Client: What is the target?

Consultant: It is D,D-heptose 1,7-bisphosphate phosphatase from an unclassified Candidatus Micrarchaeota, possibly just one domain of it.

Client: Here is the target sequence: MKKKAVFLDRDGVINEYNEGYVKNVGEFRFIEGALEGMKVLHDAGFLLFIISNQAGVAKGRVRHEDLEGIGRHMEVELGKKGVEIKKTYYCTHSREENCNCRKPKTRFLLEAAEEFGISLQDSWVVGDNTSDIKMGKDAGCKTVLVKTGLGGRDGNFNVNADFVCEDLLEAAGRIVERSAD

And here is the starting antibody Fv: VH: DVQLQESGPSLVKPSQTLSLTCSVTGDSVSNHTLSWIRKFPGNRLEYMGYVLDDGRINYNPSLKSRISITRDTSKNQYYLDLNSVTTEDTATYYCANTLRGYWGQGTLVTVSA VL: DIVLTQSPATLSVTPGNSVSLSCRASQSVGLMLHWYQQKSHESPRLLIKFGKVRVSGIPSRFSGSGSGTDFTLSINSVETEDFGMYFCQQFSSSPKTFGGGTKLEIK

Here is the predicted structure of the unmutated complex.
């Protein structure tokens, strides 16, 4: 019954930062090894999800159409490798809106678990931000902090991940290794 | 900077137990998967087994009856015991975190009467 | 056990020329393959992880390609420090295994 998943942050885990927001496909660059890491996880039987805070939409810095365009671009590039993202969840609210979906809130994780029959205790969150780690821990997932992007240096939450890895590719290797047997 | 260092005897007699220690500096053993790997004369490499960061162990089935891998988190060390050795166990023994590419210097162990 | 067959066993090359080293697996390992270099009296050095991703600090003349059962390590414009042994290693299936190696030597 229960499936296993990896919930991925986007910015700083899958793609490189620019000086604020990744506004469109033209600014989107995969981090070296990220596609390979996603393929490793996918081929090991993990469902892949993206959970990303995109406050730039509320602030008028990122258009909904361009956010969707980035998603389509990712699907095309991953599809070339036979990799599927099962679902992408964006919180497009500003912090000031105090919504119910912005990380570290767990709403999207719980929605994915219910919709797709996921065992959160057998699942992982991979992020570059302490809010990702807090979200994962609060929902009962195992957690990996990557040193790409913010590398946990945001300082917003006092949490410890189960693993600290250099990037998504190392994280994928550790997750598969830990989940064997 | 993470460093791995193997230590132990360089000569072991047949039928005895080969015992090696891997000392880790620069990080905690609790943050690593550590592997024992040996290189025979003639450049053949064999993966002997590993200890995951949570303490779970995986042995190469070909060695399972003779091998023991343990760790001591308070000393930041891993241990290899290989029982009932023969001259065919003569090799250079390495401890490694192969996913991160960290290897010890290796220690040559000769099994000879 | 997954058998990794490396060919050729020995490759003699003049510095400046390019070479390709083969690793074939007896069954698919997906991307779960590493390439190592080992020079005399040294420990193995990880060059390429997951079949194709160069490790930080490894010169760009090294590249990896392939997936499944057929993998290639390429060295463009071989330099004198590149001579030594090259091993592939799979970690898809237990036990993890190494190939028999290719010796890269000066012609």
């Amino acid at each position: 019954m229960k499936k296993k998943a990896v919930f991925l942050d986007r910015d700083g885990v899958i793609n490189e930062y620019n000086e604020g927001y990744v506004k469109n496909v033209g600014e989107f660059r995969f981090i070296e090894g990220a596609l390979e890491g996603m393929k490793v996880l996918h081929d090991a039987g993990f469902l892949l999800f993206i959970i990303s805070n995109q406050a730039g939409v509320a602030k008028g810095r990122v258009r909904h159409e361009d956010l969707e365009g980035i998603g389509r671009h990712m699907e095309v590039e991953l599809g070339k490798k036979g990799v599927e993202i099962k679902k992408t969840y964006y919180c497009t609210h500003s912090r000031e809106e105090n919504c119910n979906c912005r990380k570290p809130k767990t709403r999207f994780l719980l929605e994915a678990a219910e919709e797709f029959g996921i065992s959160l205790q057998d699942s992982w969150v991979v992020g570059d931000n302490t809010s990702d780690i807090k979200m994962g821990k609060d929902a009962g997932c195992k957690t990996v902090l990557v040193k790409t992007g913010l590398g946990g240096r945001d300082g917003n939450f006092n949490v410890n991940a189960d693993f600290v890895c250099e990037d998504l590719l190392e994280a994928a290797g550790r997750i598969v290794e830990r989940s064997a047997d | 900077d993470v460093q791995l260092q193997e230590s132990g005897p360089s000569l072991v007699k047949p039928s005895q137990t080969l015992s090696l220690t891997c000392s880790v500096t620069g990080d905690s053993v609790s943050n690593h998967t550590l592997s024992w790997i040996r290189k025979f004369p003639g450049n053949r490499l064999e993966y002997m087994g590993y200890v995951l960061d949570d303490g779970r162990i995986n042995y190469n089935p070909s060695l399972k009856s003779r091998i023991s891998i343990t760790r001591d988190t308070s000393k930041n060390q891993y241990y290899l015991d290989l029982n009932s050795v023969t001259t065919e166990d003569t090799a250079t023994y390495y401890c490694a975190n192969t996913l991160r590419g960290y290897w010890g210097q290796g220690t040559l162990v000769t099994v000879s009467a | 056990d997954i058998v990794l067959t490396q060919s050729p066993a020995t490759l003699s090359v003049t510095p400046g020329n390019s070479v390709s080293l083969s690793c074939r697996a007896s069954q698919s390992v997906g991307l779960m393959l590493h390439w190592y270099q080992q020079k005399s009296h040294e420990s193995p050095r990880l060059l390429i992880k997951f079949g194709k991703v160069r490790v930080s600090g490894i010169p760009s003349r090294f590249s990896g390609s392939g997936s499944g059962t057929d993998f290639t390590l390429s060295i463009n414009s071989v330099e004198t420090e590149d001579f030594g042994m090259y091993f592939c290693q799979q970690f898809s299936s237990s036990p993890k295994t190494f190939g028999g190696g290719t010796k890269l030597e000066i012609k």

Where is the site?

Consultant: Mainly on two target helices, one running through Glu36 to Asp43 and the other through Leu169 to Arg178, with a nearby strand carrying Phe163. Each chain, VH and VL included, is numbered sequentially, and residues without a VH or VL label are the target's. Every structure and binding effect here is computed, so however plausible, none is a measurement. Each variant is compared with the template, the best design so far.

Client: Take VH Asp53Glu/Leu99Lys with VL Arg54Ser. VH Asp53 lies against Phe163 and forms salt bridges with Arg174 and Arg178, VH Leu99 rests on Gly173 and Arg174, and VL Arg54 has no lasting contact.

Consultant: This variant is far less likely to bind, by the model, and gets no reliable placement. Lysine would put a positive charge beside Arg174, and the longer glutamate might misalign the salt bridges, but the edits cannot be judged separately.

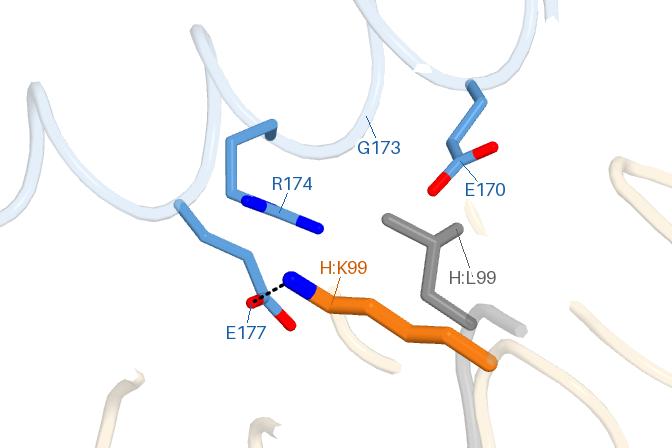
VH Leu99Lys near Glu170, Gly173, Arg174 and Glu177, with the old side chain gray, the new one orange and target residues blue. Only one of the repeated predictions is pictured each time, with dashes for its possible hydrogen bonds; a bond that most other predictions lack is treated as absent in the text.

Client: What about VL Phe50Val alone? The ring sits against Val40, Leu169 and Gly173.

Consultant: Predicted binding becomes much less likely, and the Fv finds no convincing position. Those residues form a nonpolar patch across both helices, where glycine leaves room for a ring. Valine is hydrophobic too, but probably too short to span it.

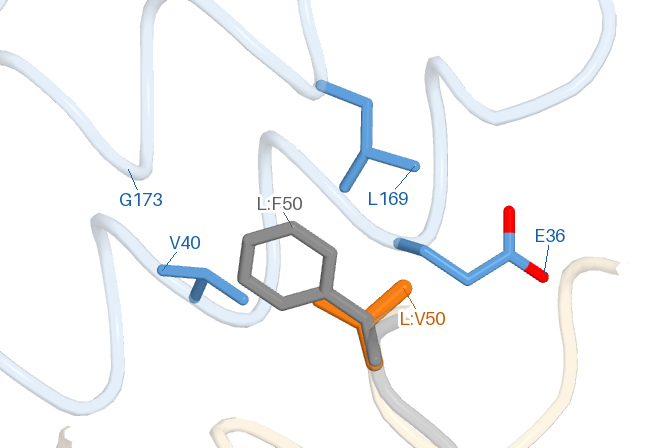
VL Phe50Val with Glu36, Val40, Leu169 and Gly173.

Client: And VH Arg56Tyr/Arg100Ser with VL Phe50Trp? VH Arg56 hydrogen-bonds to the backbone of Arg178, close to its positive charge. VH Arg100 bonds to the Val164 backbone and forms a salt bridge with Glu170, near Arg174. VL Phe50 covers the nonpolar patch.

Consultant: The model makes it far less likely to bind and leaves its position uncertain. Serine cannot replace the salt bridge, tyrosine may miss the backbone bond, and tryptophan may crowd the patch. Any of these could contribute.

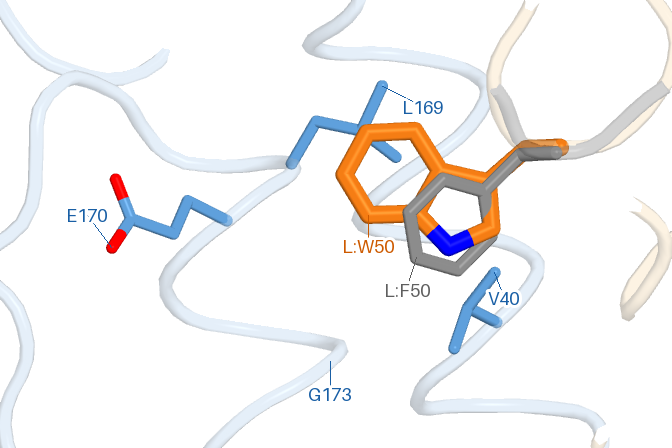
VL Phe50Trp, overlaid on the template's pose, with Val40, Leu169, Glu170 and Gly173.

Client: How does VH Thr33Pro/Asp53Trp/Asn58Asp fare? VH Thr33 touches and hydrogen-bonds to Glu177, VH Asp53 pairs with Arg174 and Arg178, and VH Asn58 makes no steady contact.

Consultant: It is much less likely to bind in the prediction, with no trustworthy pose. Proline has no hydrogen-bond donor and tryptophan has no negative charge, so I suspect the loss of polar partners for that helix.

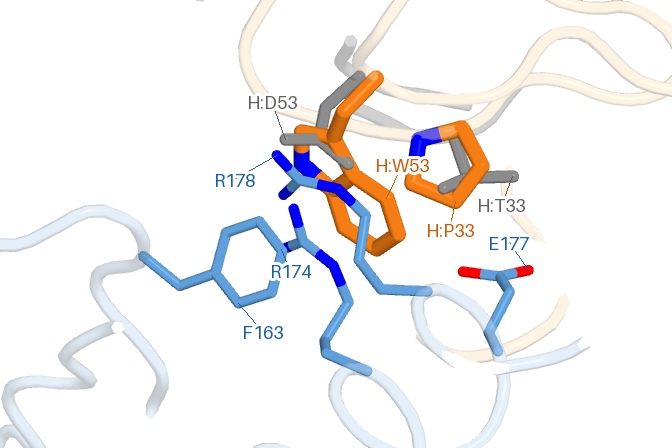
VH Asp53Trp and Thr33Pro, overlaid on the template's pose, with Phe163, Arg174, Glu177 and Arg178.

Client: Consider VH Asn31Gly/Leu52Ile/Asp54Ser. VH Asn31 grazes Arg174, VH Leu52 leans on Glu177, and VH Asp54 lies along Arg178 in a salt bridge.

Consultant: By the model, binding is far less likely, and no clear complex emerges. Losing the charge that pairs with Arg178 is a plausible cause, although glycine's flexibility or isoleucine's different branching could also disturb the loops.

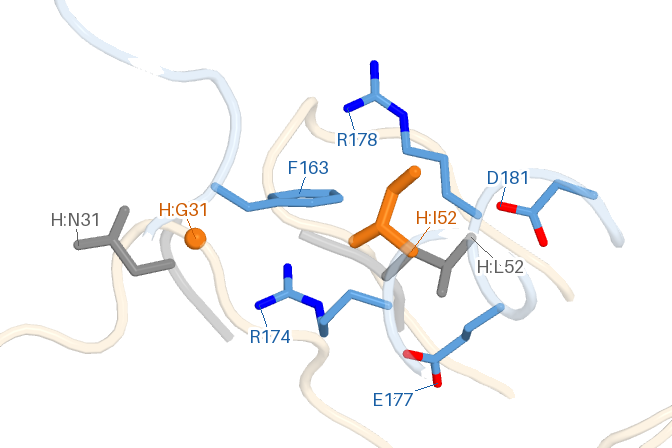
VH Leu52Ile and Asn31Gly with Phe163, Arg174, Glu177, Arg178 and Asp181.

Client: What of VH Asn58Tyr with VL Leu31Glu/Phe50Trp? VH Asn58 is free of the target, VL Leu31 nestles against Glu36, Lys39 and Val40, and VL Phe50 sits on its patch.

Consultant: The computed chance of binding drops sharply, and the placement is unresolved. Glutamate might pair with Lys39, but it would also face Glu36 and nonpolar Val40. Tryptophan again comes with other edits, so its own effect is unknown.

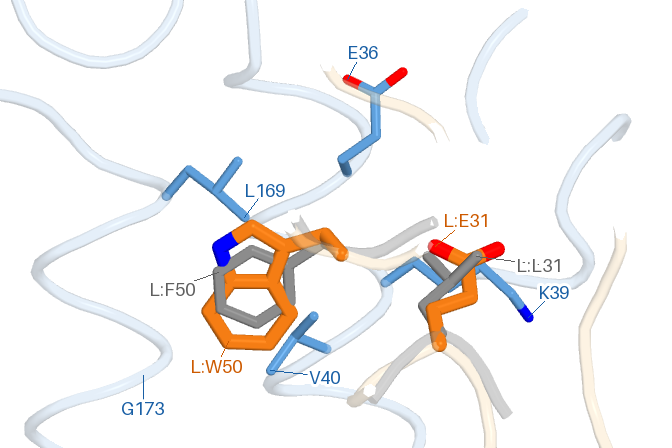
VL Phe50Trp and Leu31Glu with Glu36, Lys39, Val40, Leu169 and Gly173.

Client: Suppose VH Arg56Tyr comes by itself. The arginine bonds to the backbone of Arg178, while the two positive charges sit close together.

Consultant: That is far less likely to bind, by the model, which offers no dependable pose. Arginine is well suited to reaching backbone carbonyls at the end of a helix, and that bond apparently outweighs the repulsion.

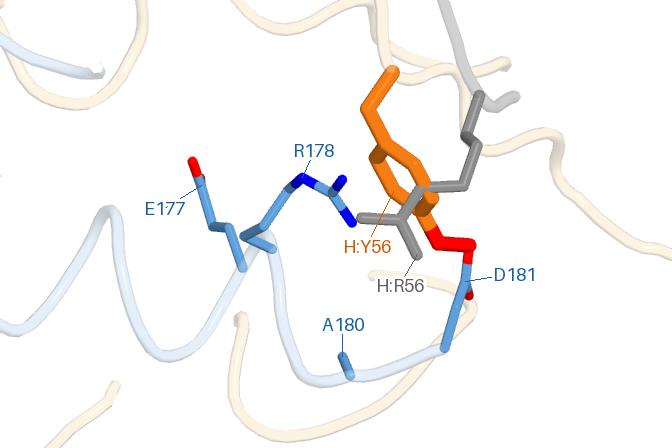
VH Arg56Tyr with Glu177, Arg178, Ala180 and Asp181.

Client: And VH Leu52Val/Arg100Gly with VL Leu31Tyr? VH Leu52 touches Glu177, VH Arg100 engages Glu170 and the Val164 backbone, and VL Leu31 meets Glu36, Lys39 and Val40.

Consultant: Here the modelled likelihood of binding is much lower, with no settled orientation. Glycine removes a salt bridge, valine has less reach, and tyrosine may be too bulky against the helix. The blame cannot be divided.

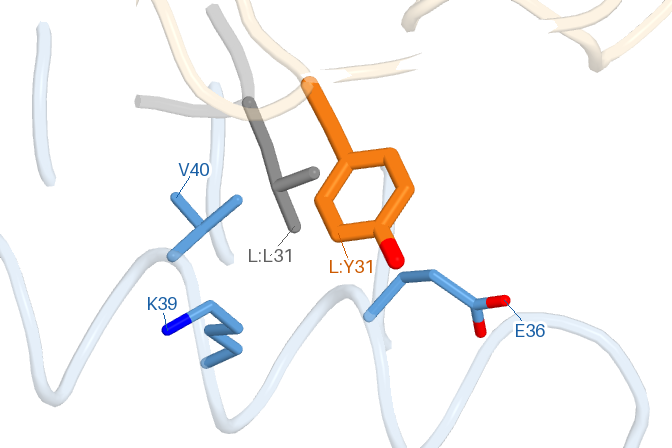
VL Leu31Tyr with Glu36, Lys39 and Val40.

Client: What does VL Lys52Thr do? The lysine rests against Glu36, near the like charge of Lys81.

Consultant: It makes the Fv more likely to bind, by the model, and this variant becomes the template. Threonine only brushes Glu36. Removing the repulsion from Lys81 probably matters more than the lost contact.

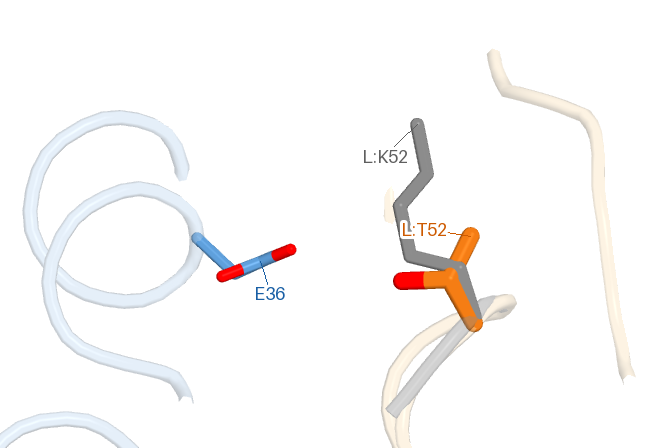
VL Lys52Thr beside Glu36.

Client: How about VL Gly30Asn/Lys96Arg? VL Gly30 has no stable contact, and VL Lys96 forms a salt bridge with Glu177.

Consultant: Binding is predicted to be more likely, so both edits join the template. VL Asn30 now lies against Asp43, and VL Arg96 keeps the salt bridge. The added contact may help, as may arginine's ability to grip a carboxylate with two hydrogen bonds, but neither edit is isolated.

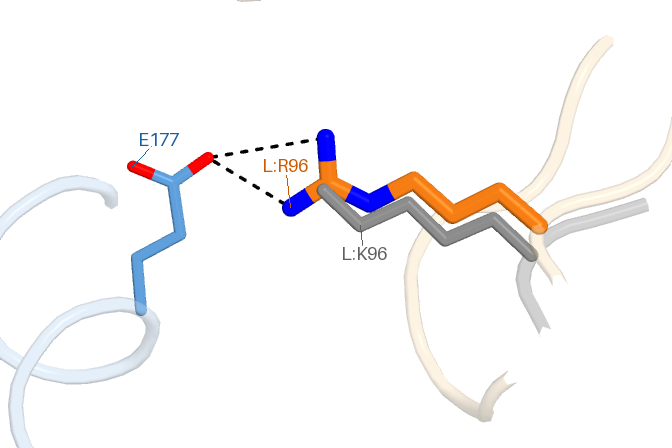
VL Lys96Arg beside Glu177.

Client: Take VH His32Gln/Asn58Lys with VL Ser94Asn. None of the old residues touches the target consistently.

Consultant: The model rates this variant more likely to bind, and the template takes all three edits. VH Gln32 skims Arg174, VH Lys58 just reaches Ala180 and Asp181, and VL Asn94 stays clear. Lysine near Asp181 could add some attraction, but such faint contacts do not really explain the gain.

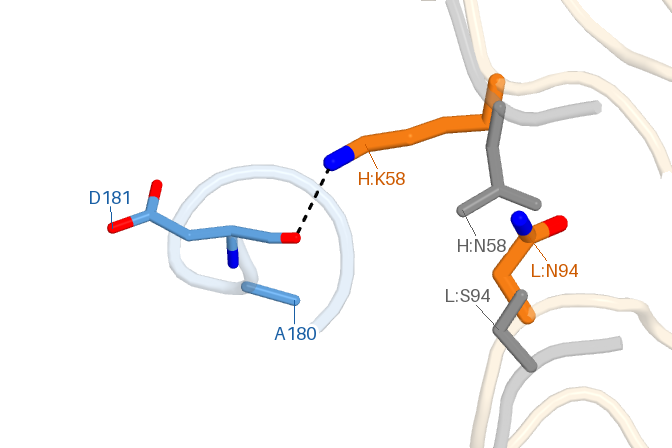
VH Asn58Lys and VL Ser94Asn with Ala180 and Asp181.

Client: And VH Ser28Leu with VL Ser93Gly? Neither serine has a steady contact.

Consultant: It is about as likely to bind as the template, by the model, so the template stands. Neither replacement engages the target, which presumably explains the indifference.

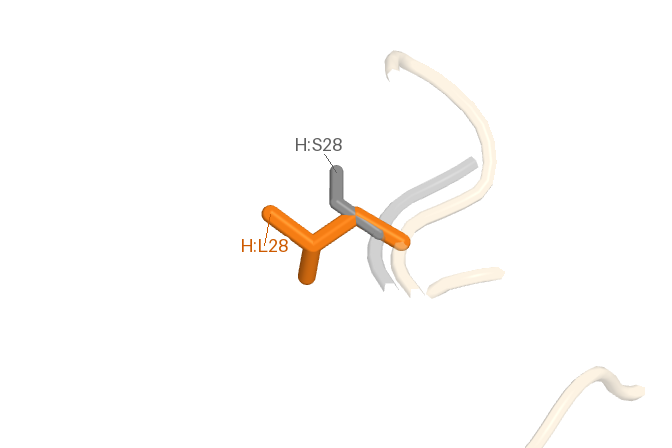
VH Ser28Leu, with no target residue close enough to draw.

Client: What about VH Asn31Leu? In the current template, VH Asn31 hydrogen-bonds to Arg174 through its own backbone.

Consultant: The predicted chance of binding is essentially unchanged, and the edit is not kept. Leucine makes the same bond, as one would expect of a contact that does not use the side chain.

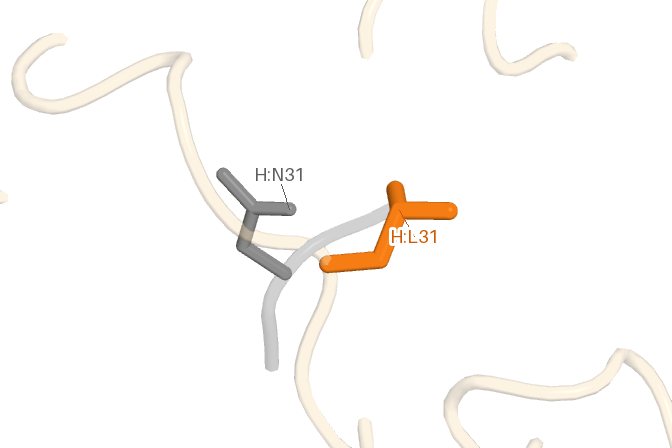
VH Asn31Leu, with no target residue near enough to show.

Client: Consider VH Gln32Ala with VL Phe50Gln. VH Gln32 grazes Arg174, and VL Phe50 covers Val40, Leu169 and Gly173.

Consultant: This pair is far less likely to bind, by the model. VH Ala32 still grazes Arg174, but VL Gln50 retains only Leu169. VL Leu31 loses Glu36 and VL Met32 loses Val40, and a new salt bridge from VH Arg100 to Glu166 does not compensate. Given the result with valine, losing the ring is the likelier cause, and it seems to loosen the neighboring contacts too.

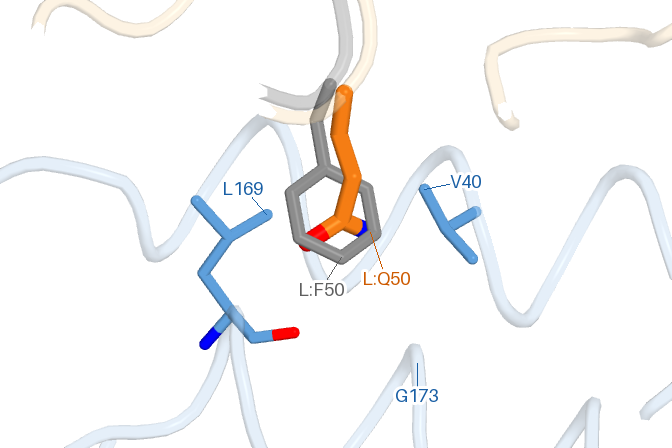
VL Phe50Gln with Val40, Leu169 and Gly173.

Client: How does VH Arg56Tyr fare with VL Asn30Arg? VH Arg56 now bonds to the backbones of both Arg178 and Ala180, and VL Asn30 touches Asp43.

Consultant: Binding comes out much less likely in the model. VH Tyr56 rests on Arg178 without either bond. VL Arg30 touches Asp43 and Ala44 and bonds to the Asp43 backbone. Elsewhere, VH Thr33 leaves Glu177 for a hydrogen bond with Arg174, VH Asn31 loses its bond to Arg174, and VH Asp54 meets Phe163. Tyrosine was already costly alone, so it probably drives this rearrangement.

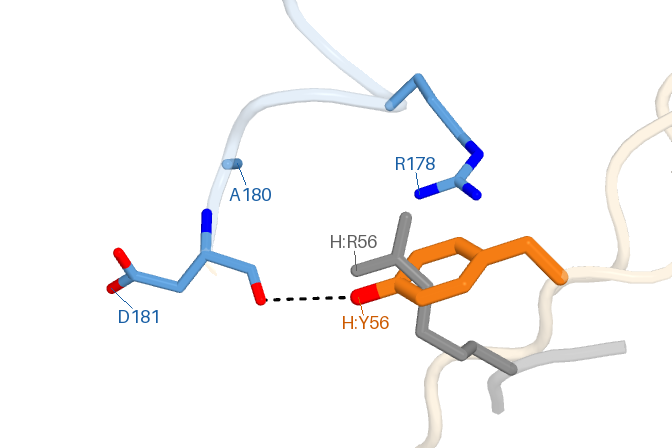
VH Arg56Tyr with Arg178, Ala180 and Asp181.

Client: And VL Ser93Gly on its own? The serine has no regular contact with the target.

Consultant: The model finds it neither more nor less likely to bind to any clear degree, and the template stays. Glycine makes no steady contact either, so this side chain seems dispensable.

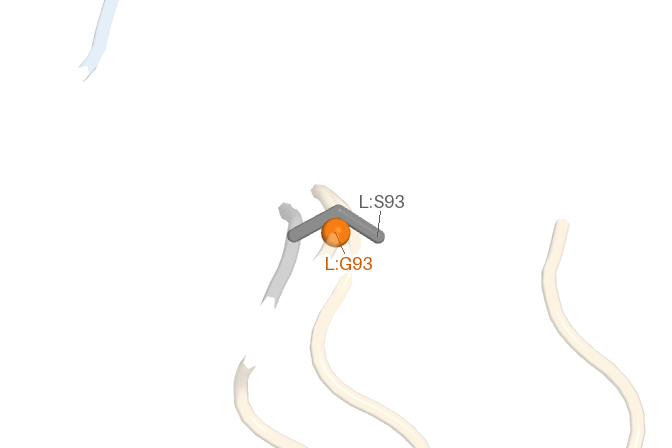
VL Ser93Gly, with no target residue within drawing range.

Client: Which design is best overall?

Consultant: The template carrying VH His32Gln/Asn58Lys and VL Gly30Asn/Lys52Thr/Ser94Asn/Lys96Arg. By the model, it is far more likely to bind than the start, and its interface is predicted with confidence.

Its sequence is: VH: DVQLQESGPSLVKPSQTLSLTCSVTGDSVSNQTLSWIRKFPGNRLEYMGYVLDDGRIKYNPSLKSRISITRDTSKNQYYLDLNSVTTEDTATYYCANTLRGYWGQGTLVTVSA VL: DIVLTQSPATLSVTPGNSVSLSCRASQSVNLMLHWYQQKSHESPRLLIKFGTVRVSGIPSRFSGSGSGTDFTLSINSVETEDFGMYFCQQFSSNPRTFGGGTKLEIK

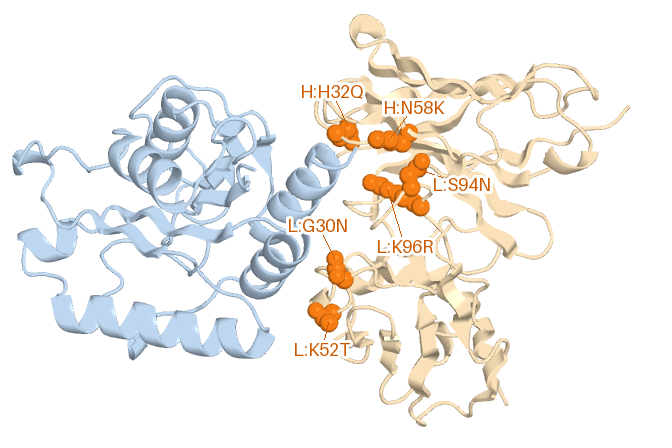
The whole final complex, with the target pale blue, the binder pale orange and the side chains that differ from the start as orange spheres.

Client: So what does this target want from a binder?

Consultant: The predictions favor nonpolar cover between the two helices and matched charges alongside it. The clearest preferences are phenylalanine at VL 50, over Val40, Leu169 and Gly173, and arginine at VH 56, bonding to the backbone of Arg178 and Ala180. VL Leu31, VL Met32 and VH Leu99 extend the nonpolar cover. VH Asp53 and Asp54 meet Arg174 and Arg178, VH Arg100 meets Glu170, and Glu177 is held by VL Arg96, VH Thr33 and VH Leu52. These positions were edited only in groups, or not at all for VL Met32, so their individual importance is less certain.

The predicted gains come largely at the rim, with a small neutral residue at VL 52 and, less separably, polar ones such as VL Asn30 and VH Lys58. VH 28, VH 31 and VL 93 tolerate the changes tried. The predictions argue against a small or polar residue at VL 50, tyrosine at VH 56, a positive charge near Lys81, and probably any edit that strips the target's charged helix of its partners.